# Tuning a minibinder against a Pcc1-like subunit

The starting design is a 94-residue minibinder that sits against an archaeal Pcc1-like subunit of the KEOPS complex. Its second strand pairs with a target strand, a loop passes the target's N-terminal segment, and its second helix lies along the target's helical face.

Target: MIRDKMTYSFRILLPVGRHFAEIIKRALDPENYVYIKLKVKEEGLMVECESDSAGSLLHTIDDFFWCFSIAYSTLLDIKNKKK

Starting design: SEETKRRILGKKDEFIQELLRQQREAVAAGEPEVRIRAVMPYELGGKHKAIIIEIRFPPEDLETMETLLAVVKGYLEEFLKLQVPAADAEAAAQ

Every structure and effect here is computed rather than measured, with outcomes judged by comparing predicted interfaces. Each variant is made from the template, the best design so far. Residues belong to the binder unless assigned to the target.

## The second helix and its neighboring strand

Problem: Gln83 hydrogen-bonds to the backbone of target Pro15 and touches target Tyr72. What does Q83F do?

Solution: The modelled interaction gets weaker. Phe83 reaches target Leu14, Pro15, Val16 and Tyr72, but this nonpolar contact apparently cannot repay the lost hydrogen bond.

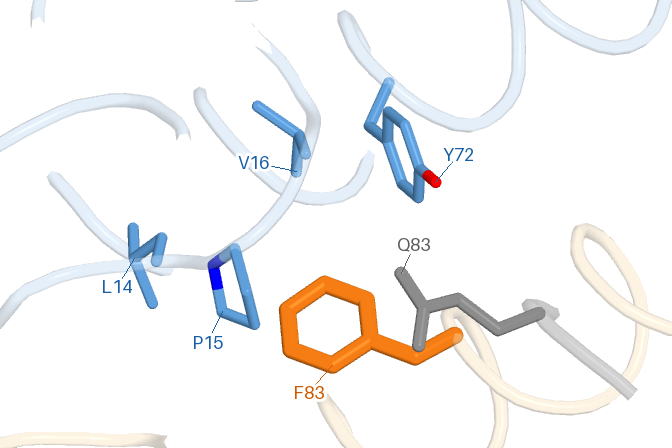
Q83F, with the old side chain gray, the new one orange, and target Leu14, Pro15, Val16 and Tyr72 blue. Throughout, dashed lines are the polar contacts of just the one model drawn; the text goes by what most predictions agree on, which may be fewer bonds.

Problem: Leu76 rests against target Ile12. How does L76H fare?

Solution: It is predicted to bind far more weakly, and the binder cannot be placed reliably. A polar ring probably suits these greasy surroundings poorly.

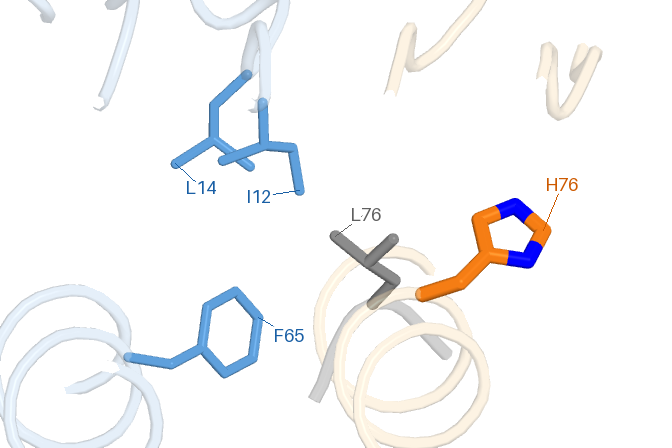
L76H beside target Ile12, Leu14 and Phe65.

Problem: Leu68 touches target Phe10, Leu58 and Ile61, while Gln83 bonds to target Pro15. What follows from L68Y/Q83K?

Solution: The pair is predicted to destabilize the complex greatly. With no trustworthy arrangement to inspect, this variant cannot show which substitution is responsible.

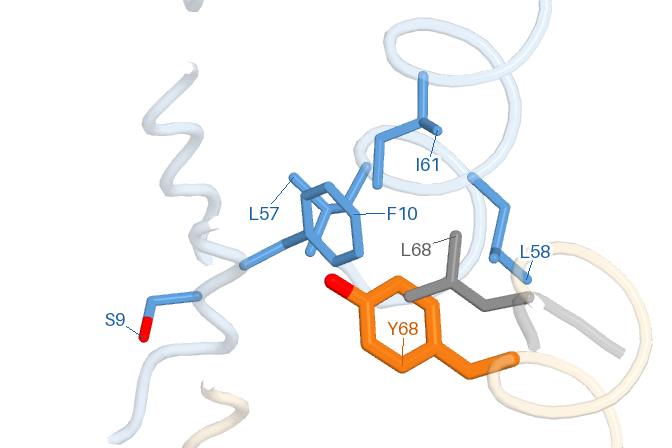
L68Y among target Phe10, Leu57, Leu58 and Ile61.

Problem: L76W puts a large aromatic ring where leucine meets target Ile12. What happens?

Solution: The modelled interaction becomes much weaker. Trp76 keeps no consistent hold on the target, and Val72 loses target Phe65, suggesting that the ring is too bulky to fit.

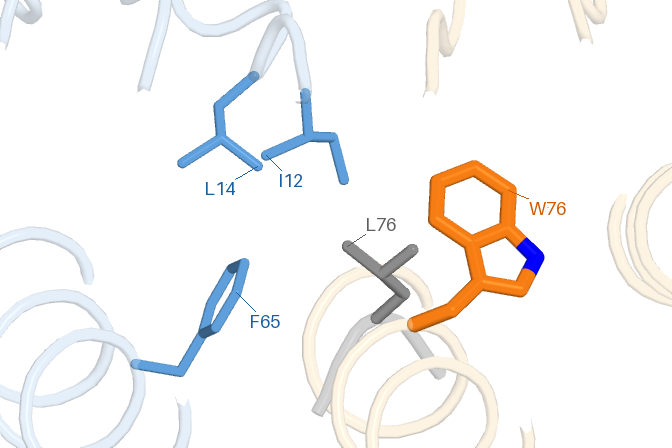
L76W near target Ile12, Leu14 and Phe65.

Problem: L68Q introduces an amide where leucine contacts target Phe10, Leu58 and Ile61. What is the effect?

Solution: Predicted binding weakens. Gln68 retains only target Leu58, probably because a polar tip is a poor partner for this hydrophobic patch.

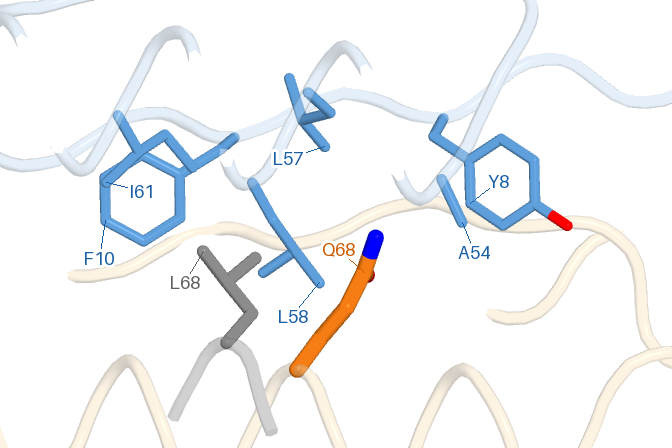
L68Q with target Phe10, Leu58, Ile61 and their neighbors.

Problem: Ile55, on the strand, touches target Phe10, and Phe79 nestles among target Pro15, Val16, Phe68 and Tyr72. What does I55K/F79D do?

Solution: The variant is expected to bind far more weakly, and its placement is uncertain. Both substitutions bring charge to nonpolar sites, so either could be costly.

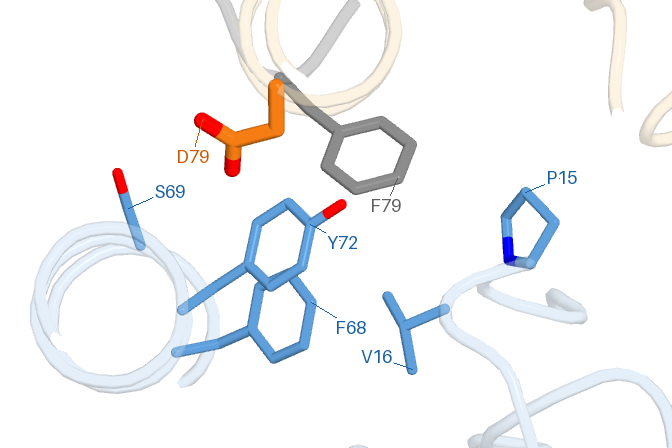
F79D amid target Pro15, Val16, Phe68 and Tyr72.

Problem: Val71 only grazes target Asp62. Does V71I matter?

Solution: The modelled interaction is about the same, so the template keeps valine. Ile71 reaches target Asp62 more fully, but extra hydrocarbon against an acidic residue probably offers little.

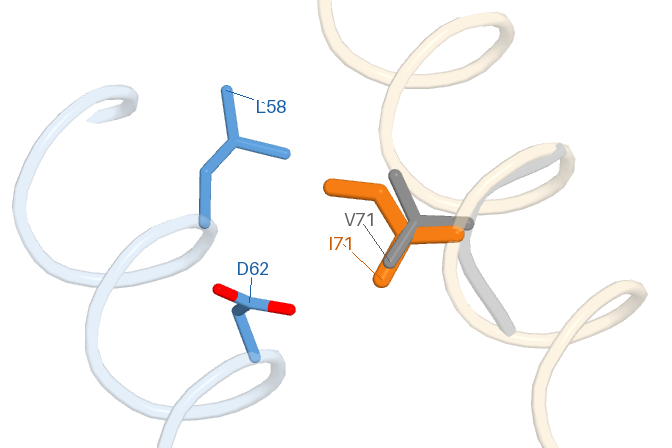
V71I next to target Leu58 and Asp62.

## Where strand and helix meet the target

Problem: Ile53 lies against target Phe10 and Ile12, and Leu68 against target Phe10, Leu58 and Ile61. How does I53M/L68Y compare?

Solution: Predicted binding is essentially unchanged, and the pair is set aside. Both positions keep their partners, and Tyr68 adds target Leu57. Tyrosine can therefore fit, which casts suspicion on Q83K in the earlier pair, although Met53 may help accommodate the ring.

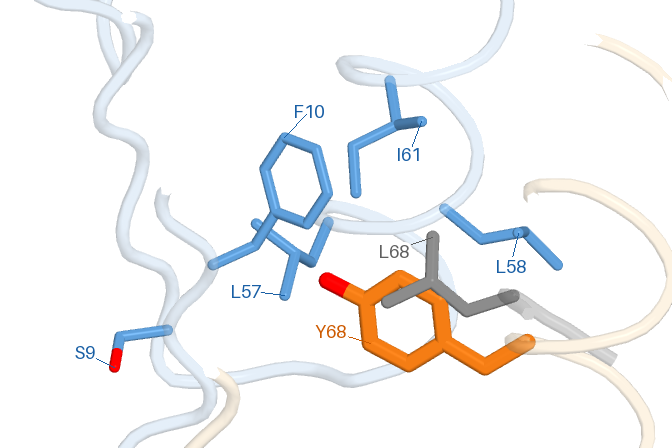
L68Y alongside target Phe10, Leu57, Leu58 and Ile61.

Problem: Phe57 contacts target Tyr8, and Leu76 contacts target Ile12. What comes of F57Y/L76E?

Solution: A large destabilization is predicted. Tyr57 still meets target Tyr8, whereas Glu76 has no lasting partner. Given the other results at position 76, glutamate is the likelier cause.

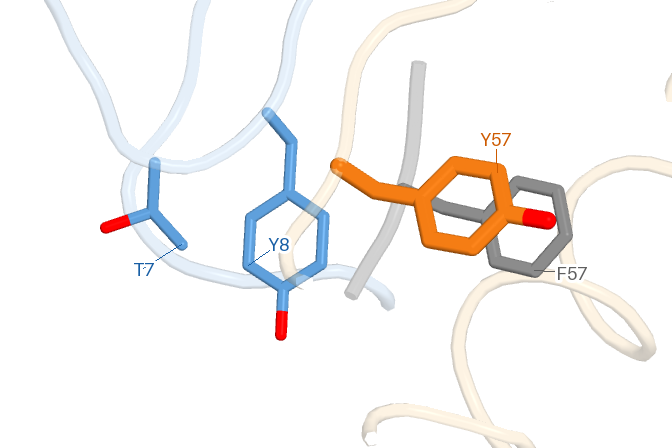
F57Y beside target Thr7 and Tyr8.

Problem: I53Y places a ring where isoleucine meets target Phe10 and Ile12. What changes?

Solution: Predicted affinity holds about level, and the template stays. Tyr53 keeps both partners, so this site seems to accept several large, mostly nonpolar shapes.

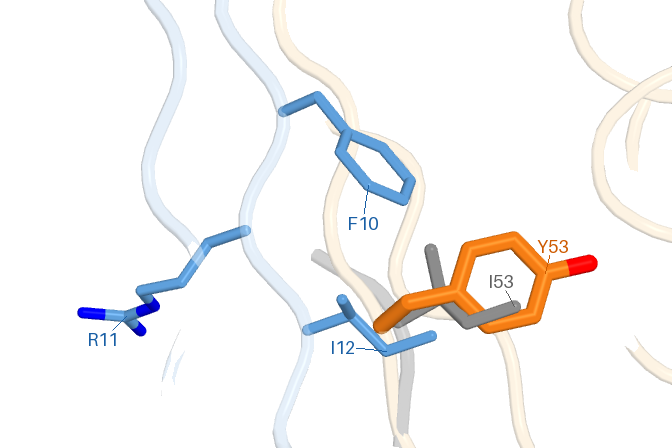
I53Y by target Phe10, Arg11 and Ile12.

Problem: Phe79 spans target Pro15, Val16, Phe68 and Tyr72. What does F79V do?

Solution: The modelled interaction gets far weaker. Val79 retains target Phe68 and Tyr72 but loses the other two. The ring's reach probably matters because it bridges the target's loop and helix.

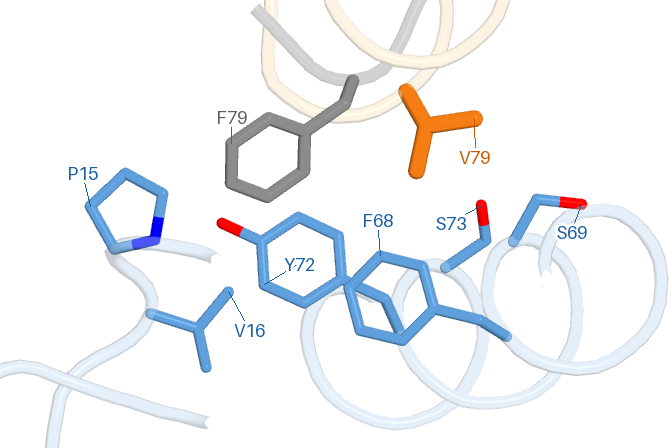
F79V among target Pro15, Val16, Phe68 and Tyr72.

Problem: Leu76 meets target Ile12, while Glu90 brushes target Lys79. How does L76D/E90A fare?

Solution: It is predicted to bind much more weakly, with no dependable binding geometry. Charge at position 76 is the likely problem, though E90A is not tested alone.

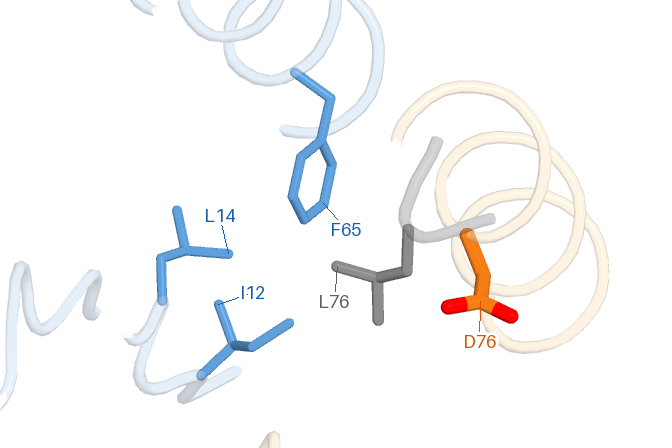
L76D near target Ile12, Leu14 and Phe65.

Problem: Ile51 touches target Ile12 and Pro15, and Glu60, in the loop, touches target Met6. What follows from I51W/E60Y?

Solution: Predicted binding weakens sharply. Trp51 keeps only target Pro15, and Tyr60 finds no regular partner. Either loss could contribute.

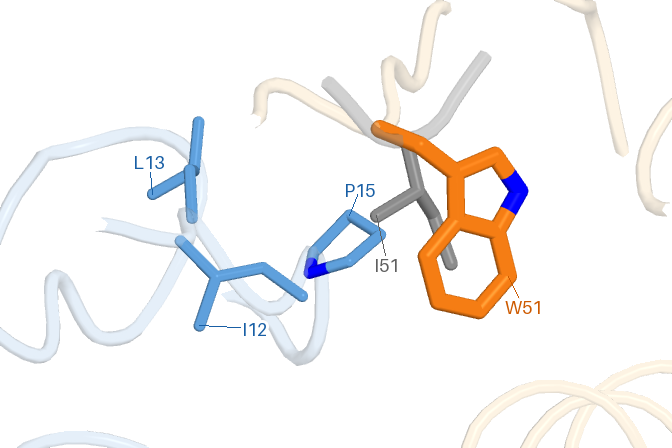
I51W with target Ile12, Leu13 and Pro15.

## Around the rim of the interface

Problem: Gly74, in the second helix, has no persistent contact with the target. What does G74P do?

Solution: The modelled interaction gets stronger, and this variant becomes the template. Pro74 also stays clear of the target. Elsewhere, Lys49 meets target Pro15 and Ile52 pairs its backbone with target Leu13, while Leu76 loses target Ile12 and Met65 loses target Tyr8. The same gains appear in less successful variants, so they do not explain the result. Proline's constrained backbone may adjust how the helix sits.

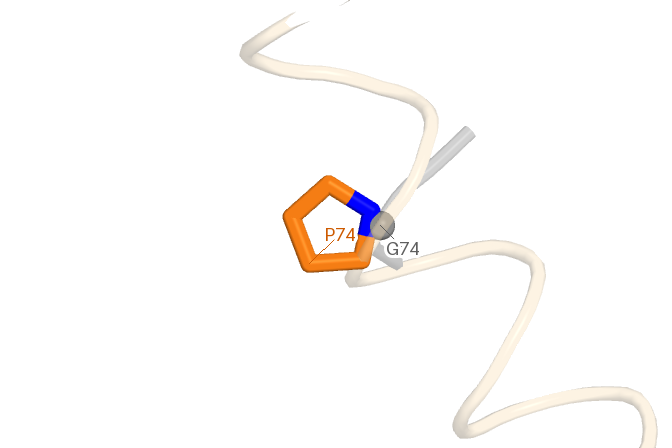
G74P, with no target residue near enough to draw.

Problem: Arg56 shares a backbone hydrogen bond with target Ser9. What is the effect of R56K?

Solution: Predicted binding scarcely moves, and arginine stays. Lys56 leans on target Ser9 and preserves the bond, plausibly because backbone pairing does not require arginine's side chain.

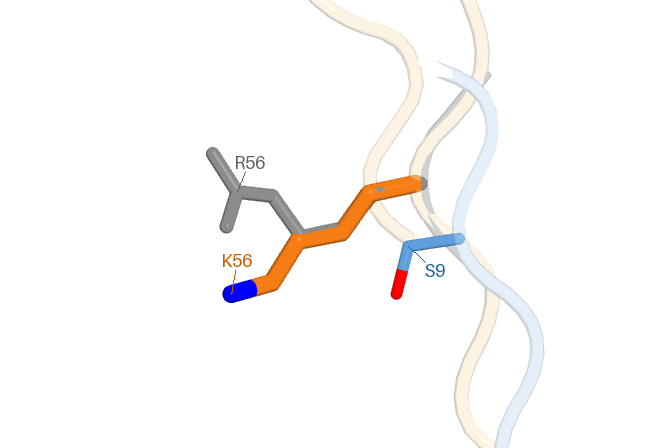
R56K beside target Ser9.

Problem: Pro58, in the loop, touches target Met6 and Tyr8. How does P58L compare?

Solution: It is predicted to bind more tightly and joins G74P in the template. The leucine contacts target Thr7 and Tyr8, while Phe57 and Asp61 now reach target Ala54. Removing proline's constraint may let the loop settle closer.

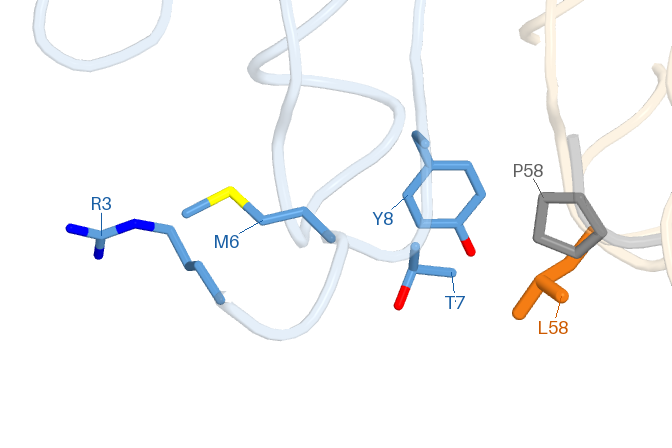
P58L near target Arg3, Met6, Thr7 and Tyr8.

Problem: Neither Gly10, in the first helix, nor Pro41, in the first strand, consistently touches the target. What does G10S/P41R do?

Solution: The pair is predicted to stabilize the complex, and both are carried forward. Neither new residue engages the target, and Gln83 loses target Tyr72, so the contacts offer no explanation. Glycine often loosens helices and proline interrupts strand pairing, so either substitution might support the binder's own fold.

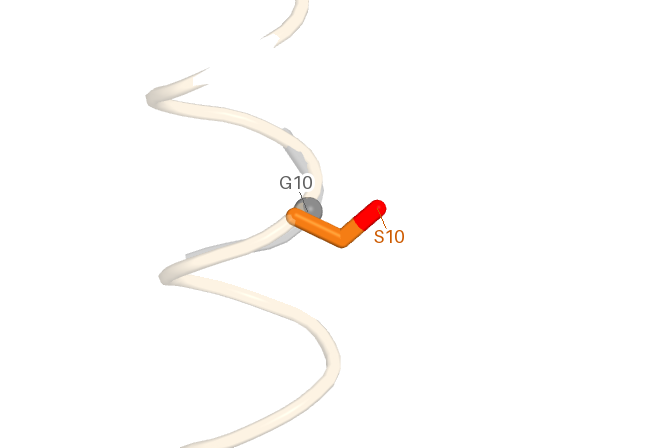
G10S, with no target residue close enough to show.

## What this target wants

The best design carries G10S/P41R/P58L/G74P and is predicted to bind far more tightly than the starting design.

Final design: SEETKRRILSKKDEFIQELLRQQREAVAAGEPEVRIRAVMRYELGGKHKAIIIEIRFLPEDLETMETLLAVVKPYLEEFLKLQVPAADAEAAAQ

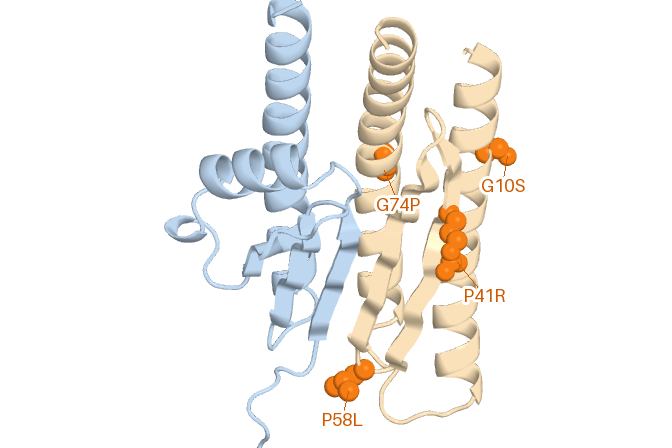
The final complex, with the target pale blue, the binder pale orange and the substituted side chains as orange spheres.

The predictions favor a strand whose Ile52, Glu54 and Arg56 pair their backbones with target Leu13, Arg11 and Ser9, with Glu54 adding a salt bridge. Hydrophobic side chains at binder positions 51, 53 and 55 cover target Phe10 and Ile12, with some freedom of shape at 53.

On the helix, they favor a sizeable hydrophobic residue at 68, leucine at 76, phenylalanine's reach at 79 and glutamine's hydrogen bond at 83. Leu76 no longer contacts the target consistently, so its role may be partly structural. Tyr75, never varied, hydrogen-bonds to target Asp62 and lies against target Phe65 and Trp66.

Around this core, the predictions favor leucine at 58, proline at 74, and Ser10 together with Arg41. They argue against polar or charged side chains in the hydrophobic core, a bulky ring at 76 and a small residue at 79.